Mutating a nanobody against a cyanobacterial helix-turn-helix protein

The target's only cysteine sits in a helix, between an isoleucine and a leucine, within the site covered by this nanobody. The target was a helix-turn-helix domain protein from Cyanobacterium, and the sequence used may be just one domain of it. Nothing here was measured: the structures and binding effects are all computational predictions.

Target sequence: MTTEIINKNGKDYAVIPYDFYQKLIEDAEMLADIKAYDTAKNKSEETFPFEVVDSICLKGENPIKVYRQYRGISIIELSKKTKIDVQELEKIENNIYIATQKNLEKIAENLKIDLDMIT

Starting nanobody, 121 residues: EVQLVESGGGLVQAGGFLRLSCELRGSTLSLSVMAWFRQAPGKEREFVAGMRVNTIYAEFVKGRFTISRDNAKSTVYLQMSSLKPEDTAIYFCARRRGFFPSGTESKYDYWGRGTQVTVSS

Backbone model:
């Protein structure tokens, strides 16, 4: 791609195809979203492997499922600790139903993660 | 500036259907988490459906509503069927930055003005 540079009033401007401009804006927004997610993660004082972040951010896996598996906690064990039925947890983890705020608080406490990581 | 414009609300009989639309202006739809919330008179605003990569629903929806989008039109839809009088509310479109829908309204940075849905018995 060839970029034309135009100087107006002492400022340089680039002339680029509109679809390329749109792509740049989309990429900047994606990068900003990833950085915002990393910033929330860092507030928890715990570092997670990139595979965890990738599963949530790029592959769209449910965060509760990803963090539970990372902690090595079975769904049955989480059910007992949170007093949330296994069937309800399965529906939440498989993106069938959104978790209630009360359930999110119980889950975050028992997975020992910041509530913002799953909200 | 980001703007959300809802349409498609109205009056329908119980068992009926409606399709709500929400146009996102000033931001990229495919990179946005989009959601529908609703608020009945005297009640708190509650999550109905959301999407970015995956769709997710409130439990009360029970398969009656479908969220979808058309990126070329920068529009998200809520197809509502088997409507009940309990579904009567103002329906709001909302947008957040992020990767997964949230049921928490404070996580959304832009809101539409809402569209009224009234379901008569």
């Amino acid at each position: 791609m060839t970029t034309e540079i135009i100087n107006k009033n002492g400022k340089d401007y680039a002339v680029i195809p509109y679809d390329f401009y749109q792509k740049l804006i989309e990429d900047a927004e994606m990068l900003a979203d990833i950085k915002a997610y990393d910033t929330a993660k860092n507030k928890s004082e715990e570092t997670f492997p990139f595979e965890v972040v990738d599963s949530i951010c790029l592959k769209g896996e449910n965060p509760i499922k990803v963090y539970r598996q990372y902690r090595g906690i079975s769904i049955i064990e989480l059910s007992k600790k949170t007093k949330i039925d296994v069937q309800e947890l399965e529906k939440i983890e498989n993106n069938i139903y959104i978790a209630t705020q009360k359930n999110l608080e119980k889950i975050a406490e028992n997975l020992k993660i910041d509530l913002d990581m799953i909200t | 500036e980001v703007q959300l414009v809802e349409s498609g609300g109205g009056l329908v009989q119980a068992g009926g259907f409606l399709r709500l639309s929400c146009e996102l202006r000033g931001s990229t739809l495919s990179l946005s988490v989009m959601a529908w919330f609703r608020q009945a008179p005297g009640k708190e605003r509650e999550f109905v459906a959301g999407m970015r990569v995956n769709t997710i629903y409130a439990e009360f929806v029970k398969g009656r509503f479908t969220i979808s989008r058309d990126n070329a039109k920068s529009t998200v839809y809520l197809q509502m069927s088997s409507l009940k009088p309990e579904d009567t509310a103002i329906y709001f479109c909302a947008r957040r930055r992020g990767f997964f829908p949230s049921g928490t309204e404070s996580k959304y940075d832009y809101w539409g003005r809402g569209t009224q849905v009234t379901v008569s018995s």

Numbering runs sequentially along each chain and follows no antibody scheme. In the starting model, the nanobody's CDR1 lay against the target's helix around E26 and M30, CDR2 covered the target's loops at G60 and N95 to I98, and CDR3 reached between them to C57. A script chose the mutations, always in the nanobody, and each round was built on and compared with the best design so far, the incumbent.

Round 1 was Y57->L + F99->Y + S102->N. In CDR2, Y57 made a backbone-to-backbone hydrogen bond with the target's I98. In CDR3, F99 rested against the target's M30, D33, I34 and C57, while S102 only grazed I98 and T119. The variant was predicted to bind far worse, and no reliable binding mode emerged. A hydroxyl on the ring at 99 may be hard to accommodate in such nonpolar surroundings, but the other mutations could also be responsible.

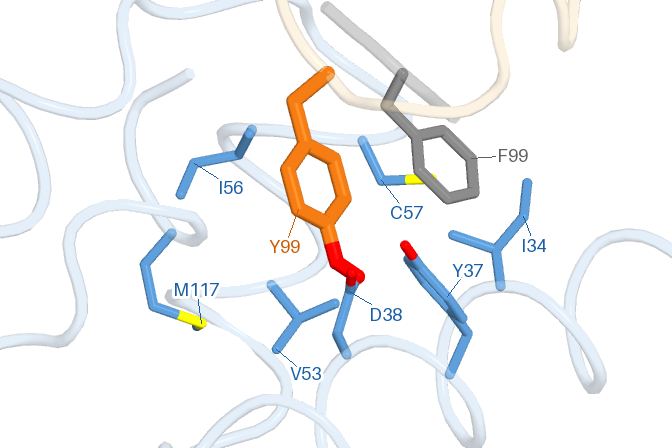
F99->Y with the target's I34, Y37, I56 and C57, showing the old side chain in gray, the new one in orange and target residues in blue. Only one of the repeated predictions is pictured each time, with dashes for its possible hydrogen bonds; the text goes by what most predictions agree on, which may be fewer bonds.

Round 2 tried I56->L alone, at a CDR2 residue lying against the target's N95, Y97 and I98. Predicted binding was worse, so the starting design stayed. Leucine kept N95 and Y97 but no longer touched I98. The two side chains are isomers, which suggests that this loop favors isoleucine's shape, with its branch close to the backbone.

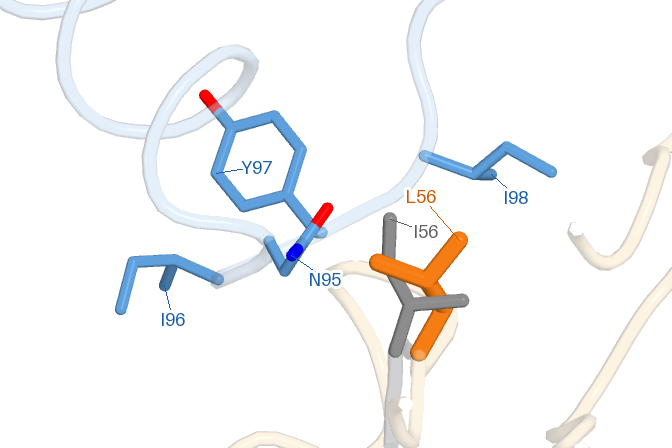
I56->L beside the target's N95, Y97 and I98.

Round 3 combined V53->I + F100->V + P101->Y. V53 in CDR2 touched the target's G60. In CDR3, F100 lay on the target's N62, P63 and N95, and P101 just brushed I98. This design was predicted to bind better and became the incumbent. I53 stayed on G60, V100 sat against the target's Y37, P63, I118 and T119, and Y101 took over the contact with N95. Nearby, the nanobody's R52 traded its salt bridge to D33 for a hydrogen bond to the C57 backbone, N54 gained a hydrogen bond to N95, and S102 gained one to T119. A smaller residue at 100 may have let the loop settle toward the target's C-terminus, though the credit belongs to the set.

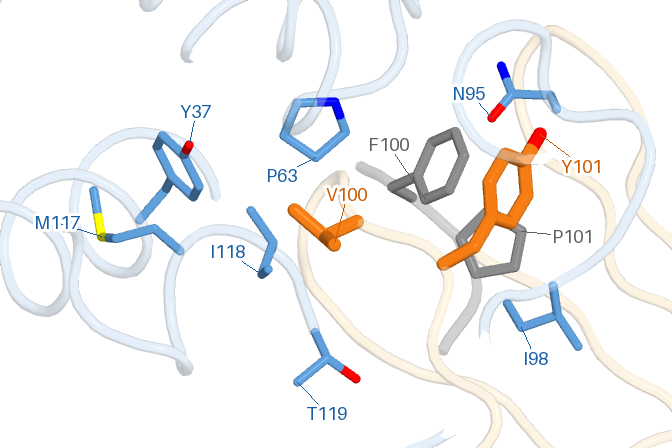
F100->V and P101->Y among the target's Y37, P63, N95, I118 and T119.

Round 4 tested N54->T in CDR2, where the asparagine hydrogen-bonded to the target's N95 and to the backbone of G60. The threonine version was predicted to bind better and was carried forward. It kept only the N95 bond, and the nanobody's T28 and L31 also lost touch with the target's E26. The contacts don't explain this gain. One possibility is that the beta-branched threonine steadied the CDR2 turn.

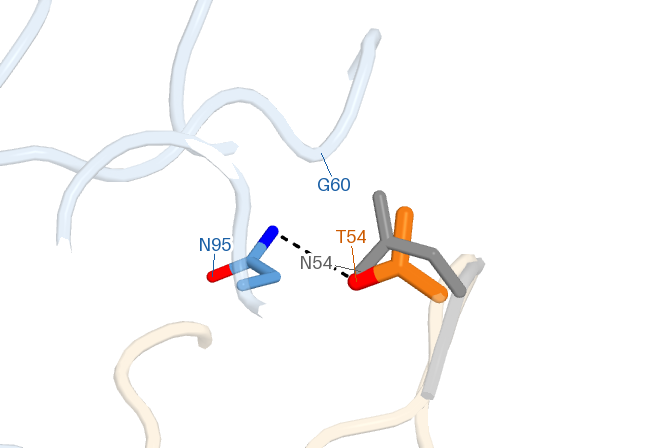
N54->T next to the target's G60 and N95.

Round 5 made R52->L. This CDR2 arginine was hydrogen-bonding to the backbone of the target's I56 and C57. The mutant was predicted to bind far worse, could not be placed on the target with confidence, and was dropped. Backbone carbonyls near the end of a helix often lack partners, and arginine has the reach and the donors to satisfy them. Leucine has neither, which probably accounts for the loss.

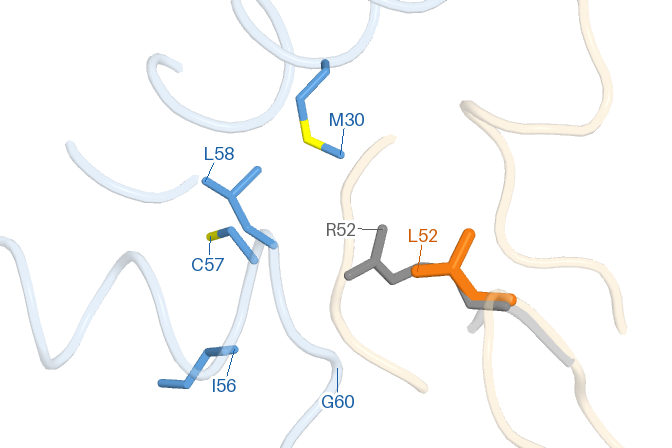
R52->L laid onto the earlier design's pose, near the target's I56, C57 and L58.

Round 6 brought S30->K + F99->V + S102->Q. S30 in CDR1 was at the fringe of the target's E26, F99 was nestled among M30, D33, I34, Y37 and C57, and S102 hydrogen-bonded to T119. Binding was predicted to be far worse, with no dependable model of the complex. Valine would fill much less of the space the phenyl ring occupied, and glutamine may be too long for the serine's bond, but the effects can't be separated.

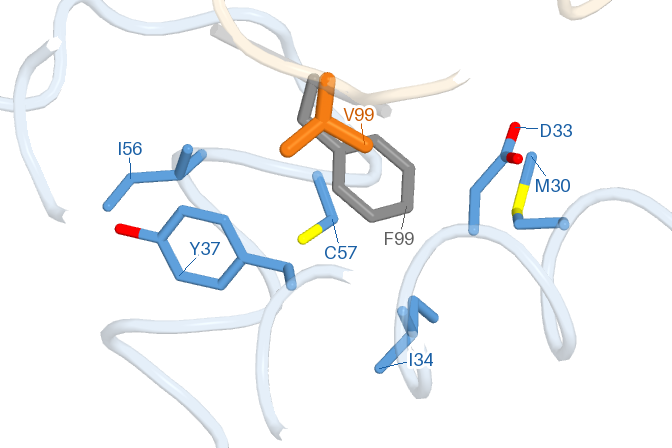
F99->V with the target's M30, D33, I34, Y37 and C57.

Round 7 paired T28->L + E59->M. T28 in CDR1 had no consistent contact with the target, and E59 in CDR2 leaned on the target's Y97. The pair was predicted to bind better and went into the incumbent. L28 reached the target's E26, and M59 remained on Y97. The nanobody also gained a hydrogen bond from S30 to E26, packing of L31 against E29, and a salt bridge from R97 to E29. Leucine may have helped seat CDR1 on the helix, and methionine offers an aromatic ring a neutral, flexible surface. Neither was tested alone.

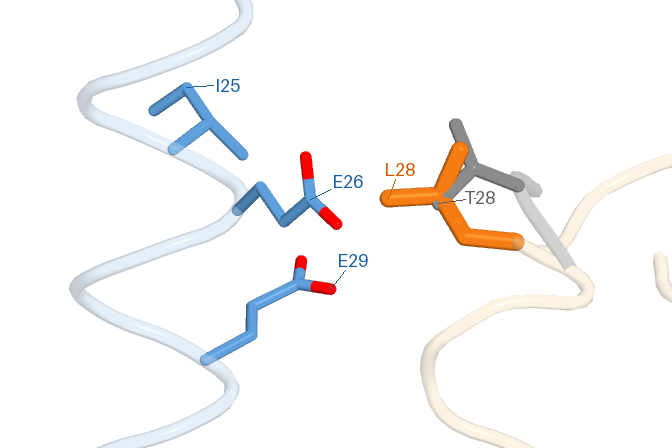
T28->L beside the target's I25, E26 and E29.

Round 8 was T55->L + T104->V. Both threonines were peripheral, with T55 in CDR2 skimming the target's N95 and T104 in CDR3 skimming Q101 and T119. The result was a design predicted to bind far worse, with no trustworthy placement on the target. Such light contacts don't account for that. The hydroxyls may have been supporting the nanobody's own loop shapes.

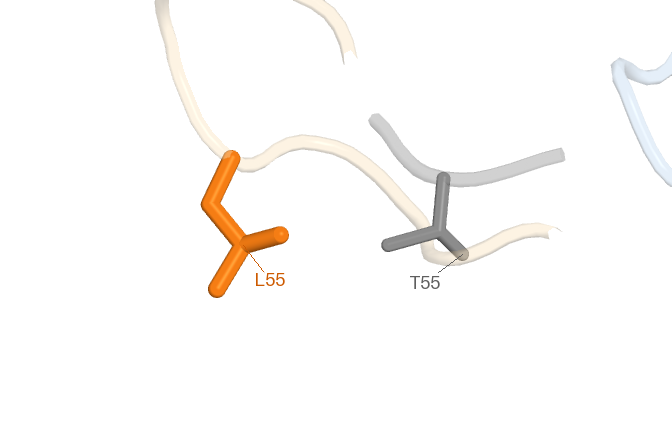
T55->L laid onto the earlier design's pose, with no target residue close enough to be drawn.

Round 9 tried S30->Q + I53->M. S30 held its hydrogen bond to the target's E26, and I53 covered K59 and G60. This variant was predicted to bind worse and was set aside. Q30 touched E26 without bonding to it, M53 shifted onto the target's L58 and K59, and the nanobody's R97 stopped packing against D33. Each longer side chain appears to have given up a close fit that the shorter one had.

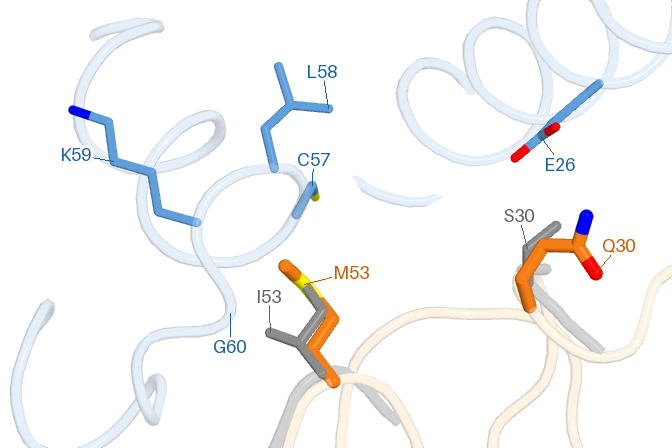
I53->M and S30->Q with the target's E26, L58, K59 and G60.

Round 10 tested L31->N + M59->R. L31 in CDR1 lay across the target's E29 and M30, and M59 sat on Y97. Together they were predicted to bind worse than the incumbent. N31 hydrogen-bonded to the backbone of the target's E26 in place of the leucine's packing. R59 stayed on Y97 and formed a salt bridge with the target's E88, but also came close to the like-charged K91. The nanobody's R97 lost its bridge to E29. The new polar bonds probably didn't repay the lost contacts and the repulsion.

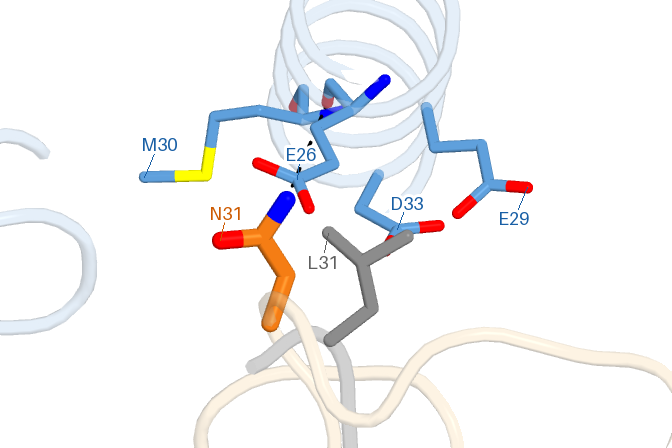
L31->N with the target's E26, E29, M30 and D33.

Round 11 made the single change S102->G, at the CDR3 serine that both hydrogen-bonded to and sat against T119, the target's C-terminal residue. It was predicted to bind far worse. Glycine only brushed the target's I98. The nanobody's L31 regained E26, but R52 lost its bond to the target's I56 backbone, Y57 lost its backbone bond to I96, and V100 came off P63. The serine likely anchors CDR3 in a way that also positions CDR2, and glycine's flexibility may have added to the cost.

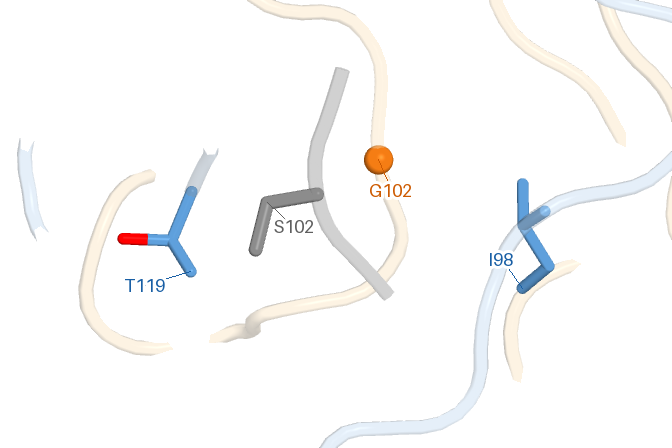
S102->G near the target's I98 and T119.

Round 12 combined L31->R + T55->S + F99->I. L31 was on the target's E29 and M30, T55 was at the edge of N95, and F99 contacted M30, D33, I34, Y37 and C57. Far worse binding was predicted. R31 touched E29 without forming a salt bridge, S55 remained marginal, and I99 kept D33, Y37 and C57 but missed M30 and I34. The nanobody also lost the R52 bond to the target's I56, the I53 contact with G60, and the R97 bridge to E29. With both 31 and 99 off the target's M30, lost hydrophobic packing is a plausible cause.

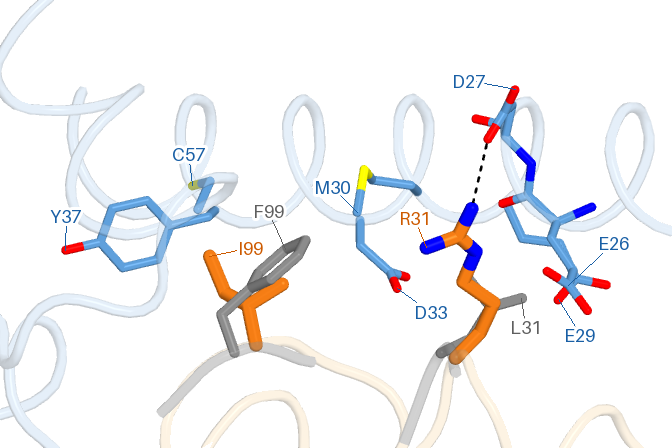
F99->I and L31->R with the target's E29, M30, D33, Y37 and C57.

Round 13 was L31->F + R97->H. L31 spanned the target's E29 and M30, while R97 in CDR3 made salt bridges to E29 and D33. This design was predicted to bind worse and was not kept. F31 touched only M30, and H97 managed a hydrogen bond to D33. The nanobody's L28 picked up the target's I25, but the bonds from S30 to E26 and from S102 to T119 disappeared. Histidine is shorter than arginine and mostly neutral, so it is probably a poor partner for a pair of carboxylates.

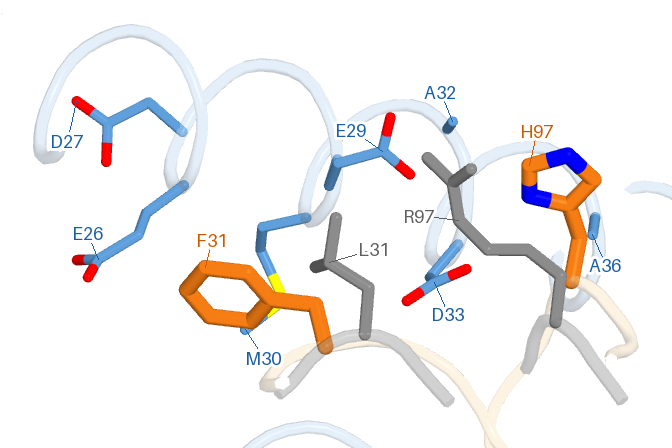
L31->F and R97->H with the target's E26, E29, M30 and D33.

Round 14 tried T55->D + R97->Y + F99->L. T55 had only a glancing contact with the target's N95, R97 paired with E29 and D33, and F99 occupied the patch from M30 to C57. The combination was predicted to bind far worse and gave no credible complex. It removed a positive charge facing an acidic helix, added a negative one in CDR2, and shrank the side chain at 99. Any of these could have contributed.

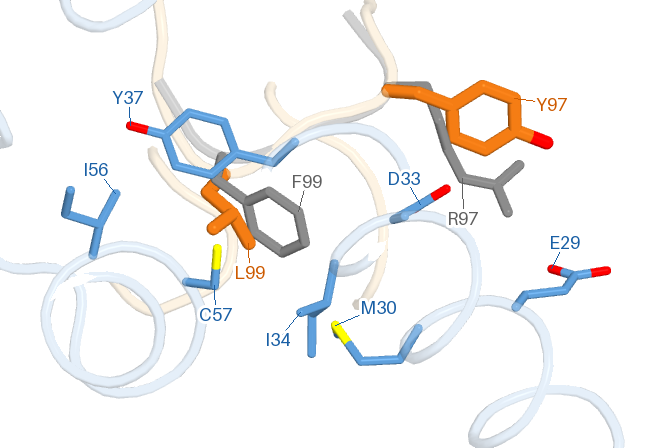
F99->L and R97->Y laid onto the earlier design's pose, with the target's E29, M30, D33, I34, Y37 and C57.

Round 15 tested L28->V + L31->I + Y101->K. The CDR1 leucines lay along the target's E26, E29 and M30, and Y101 in CDR3 rested on N95. Here predicted binding was far worse, and the nanobody's position on the target was uncertain. Beta-branched residues may not reach the helix as the leucines did, and lysine lacks tyrosine's flat face, though both explanations are guesses.

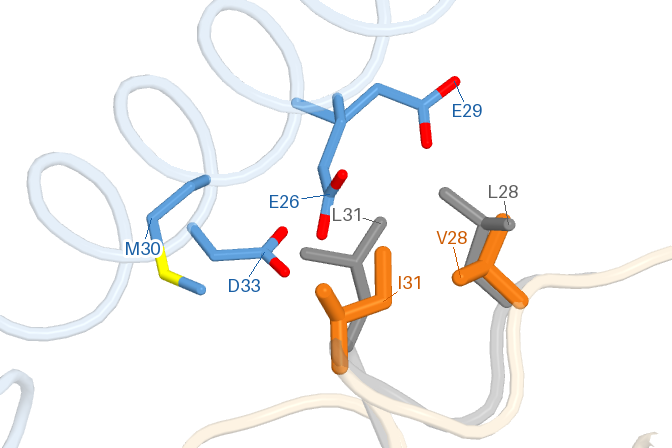
L31->I and L28->V laid onto the earlier design's pose, beside the target's E26, E29, M30 and D33.

Round 16 paired T54->S + R97->H. T54 hydrogen-bonded to the target's N95, and R97 bridged E29 and D33. The variant was predicted to bind far worse. S54 kept the N95 bond, and H97 touched and hydrogen-bonded to D33, but the salt bridges were gone, as was the bond from the nanobody's S102 to T119. Those losses echo round 13 and point toward the histidine. The larger drop here might reflect threonine's missing methyl group, or some compensation by F31 in the earlier variant.

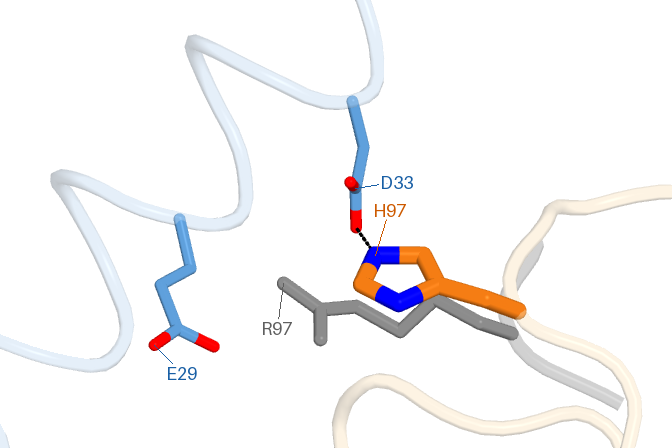
R97->H facing the target's E29 and D33.

Round 17 made S30->Y alone, replacing the CDR1 serine that hydrogen-bonded to the target's E26. It was predicted to bind worse, and the incumbent stood. Tyrosine lay against E26 without the bond, much as glutamine had. Its hydroxyl is probably too far from the backbone to stand in for serine's.

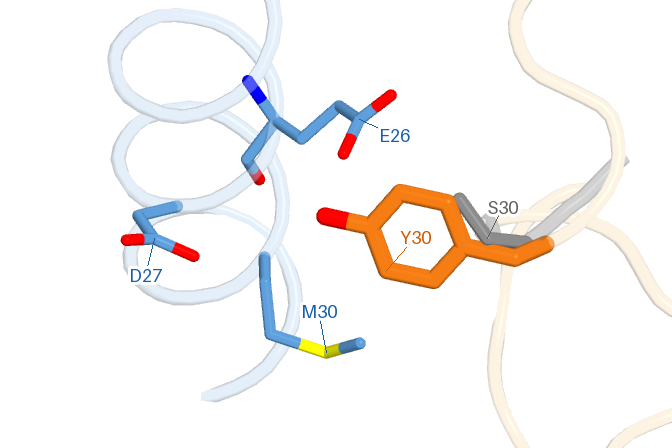
S30->Y with the target's E26, D27 and M30.

The best design overall was the one from round 7, carrying T28->L + V53->I + N54->T + E59->M + F100->V + P101->Y. It was predicted to bind far better than the starting nanobody, and its interface was modelled with confidence.

Final nanobody: EVQLVESGGGLVQAGGFLRLSCELRGSLLSLSVMAWFRQAPGKEREFVAGMRITTIYAMFVKGRFTISRDNAKSTVYLQMSSLKPEDTAIYFCARRRGFVYSGTESKYDYWGRGTQVTVSS

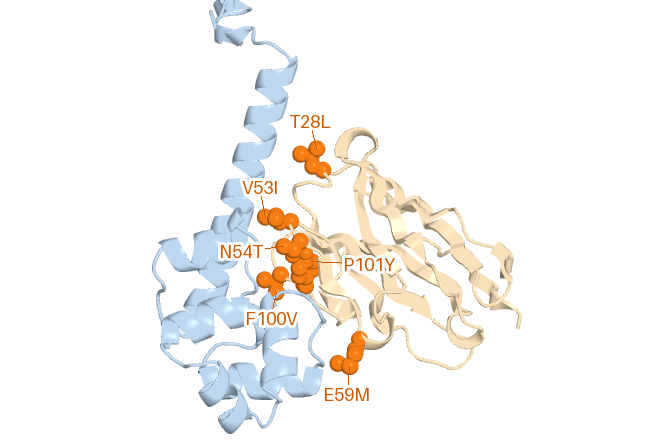
The whole final complex, with the target in pale blue, the nanobody in pale orange and the side chains that differ from the start as orange spheres.

For this target, the predictions favored a hydrophobic center held in place by well-fitted polar residues. The clearest evidence came from single mutations in the nanobody. These favored arginine at 52 for the target's I56 and C57 backbone, serine at 102 for T119, serine at 30 for E26, threonine at 54 for N95, and isoleucine at 56 for the N95 to I98 loop.

Evidence from combined mutations was less direct. It favored phenylalanine at the nanobody's position 99, against the target's M30, I34, Y37 and C57, and arginine at 97, against E29 and D33. Every design that replaced either was predicted to bind worse or far worse. It also favored leucines at 28 and 31 along the target's acidic helix, isoleucine at 53 over G60, methionine at 59 on Y97, a compact valine at 100 by P63 and I118, and tyrosine at 101 on N95. The final model further used the nanobody's Y57 backbone to pair with the target's I96 and I98, F47 to cover I98, R96 and K107 to bond to the T119 backbone, and K107 to bridge D116.

The predictions argued against lengthening the nanobody's small serines, stripping the arginines at 52 and 97, shrinking the ring at 99, or trading nonpolar packing for a new polar bond. They also suggested caution with lightly contacting residues such as the nanobody's T55, since every variant that changed it was predicted to bind far worse, although always alongside other mutations.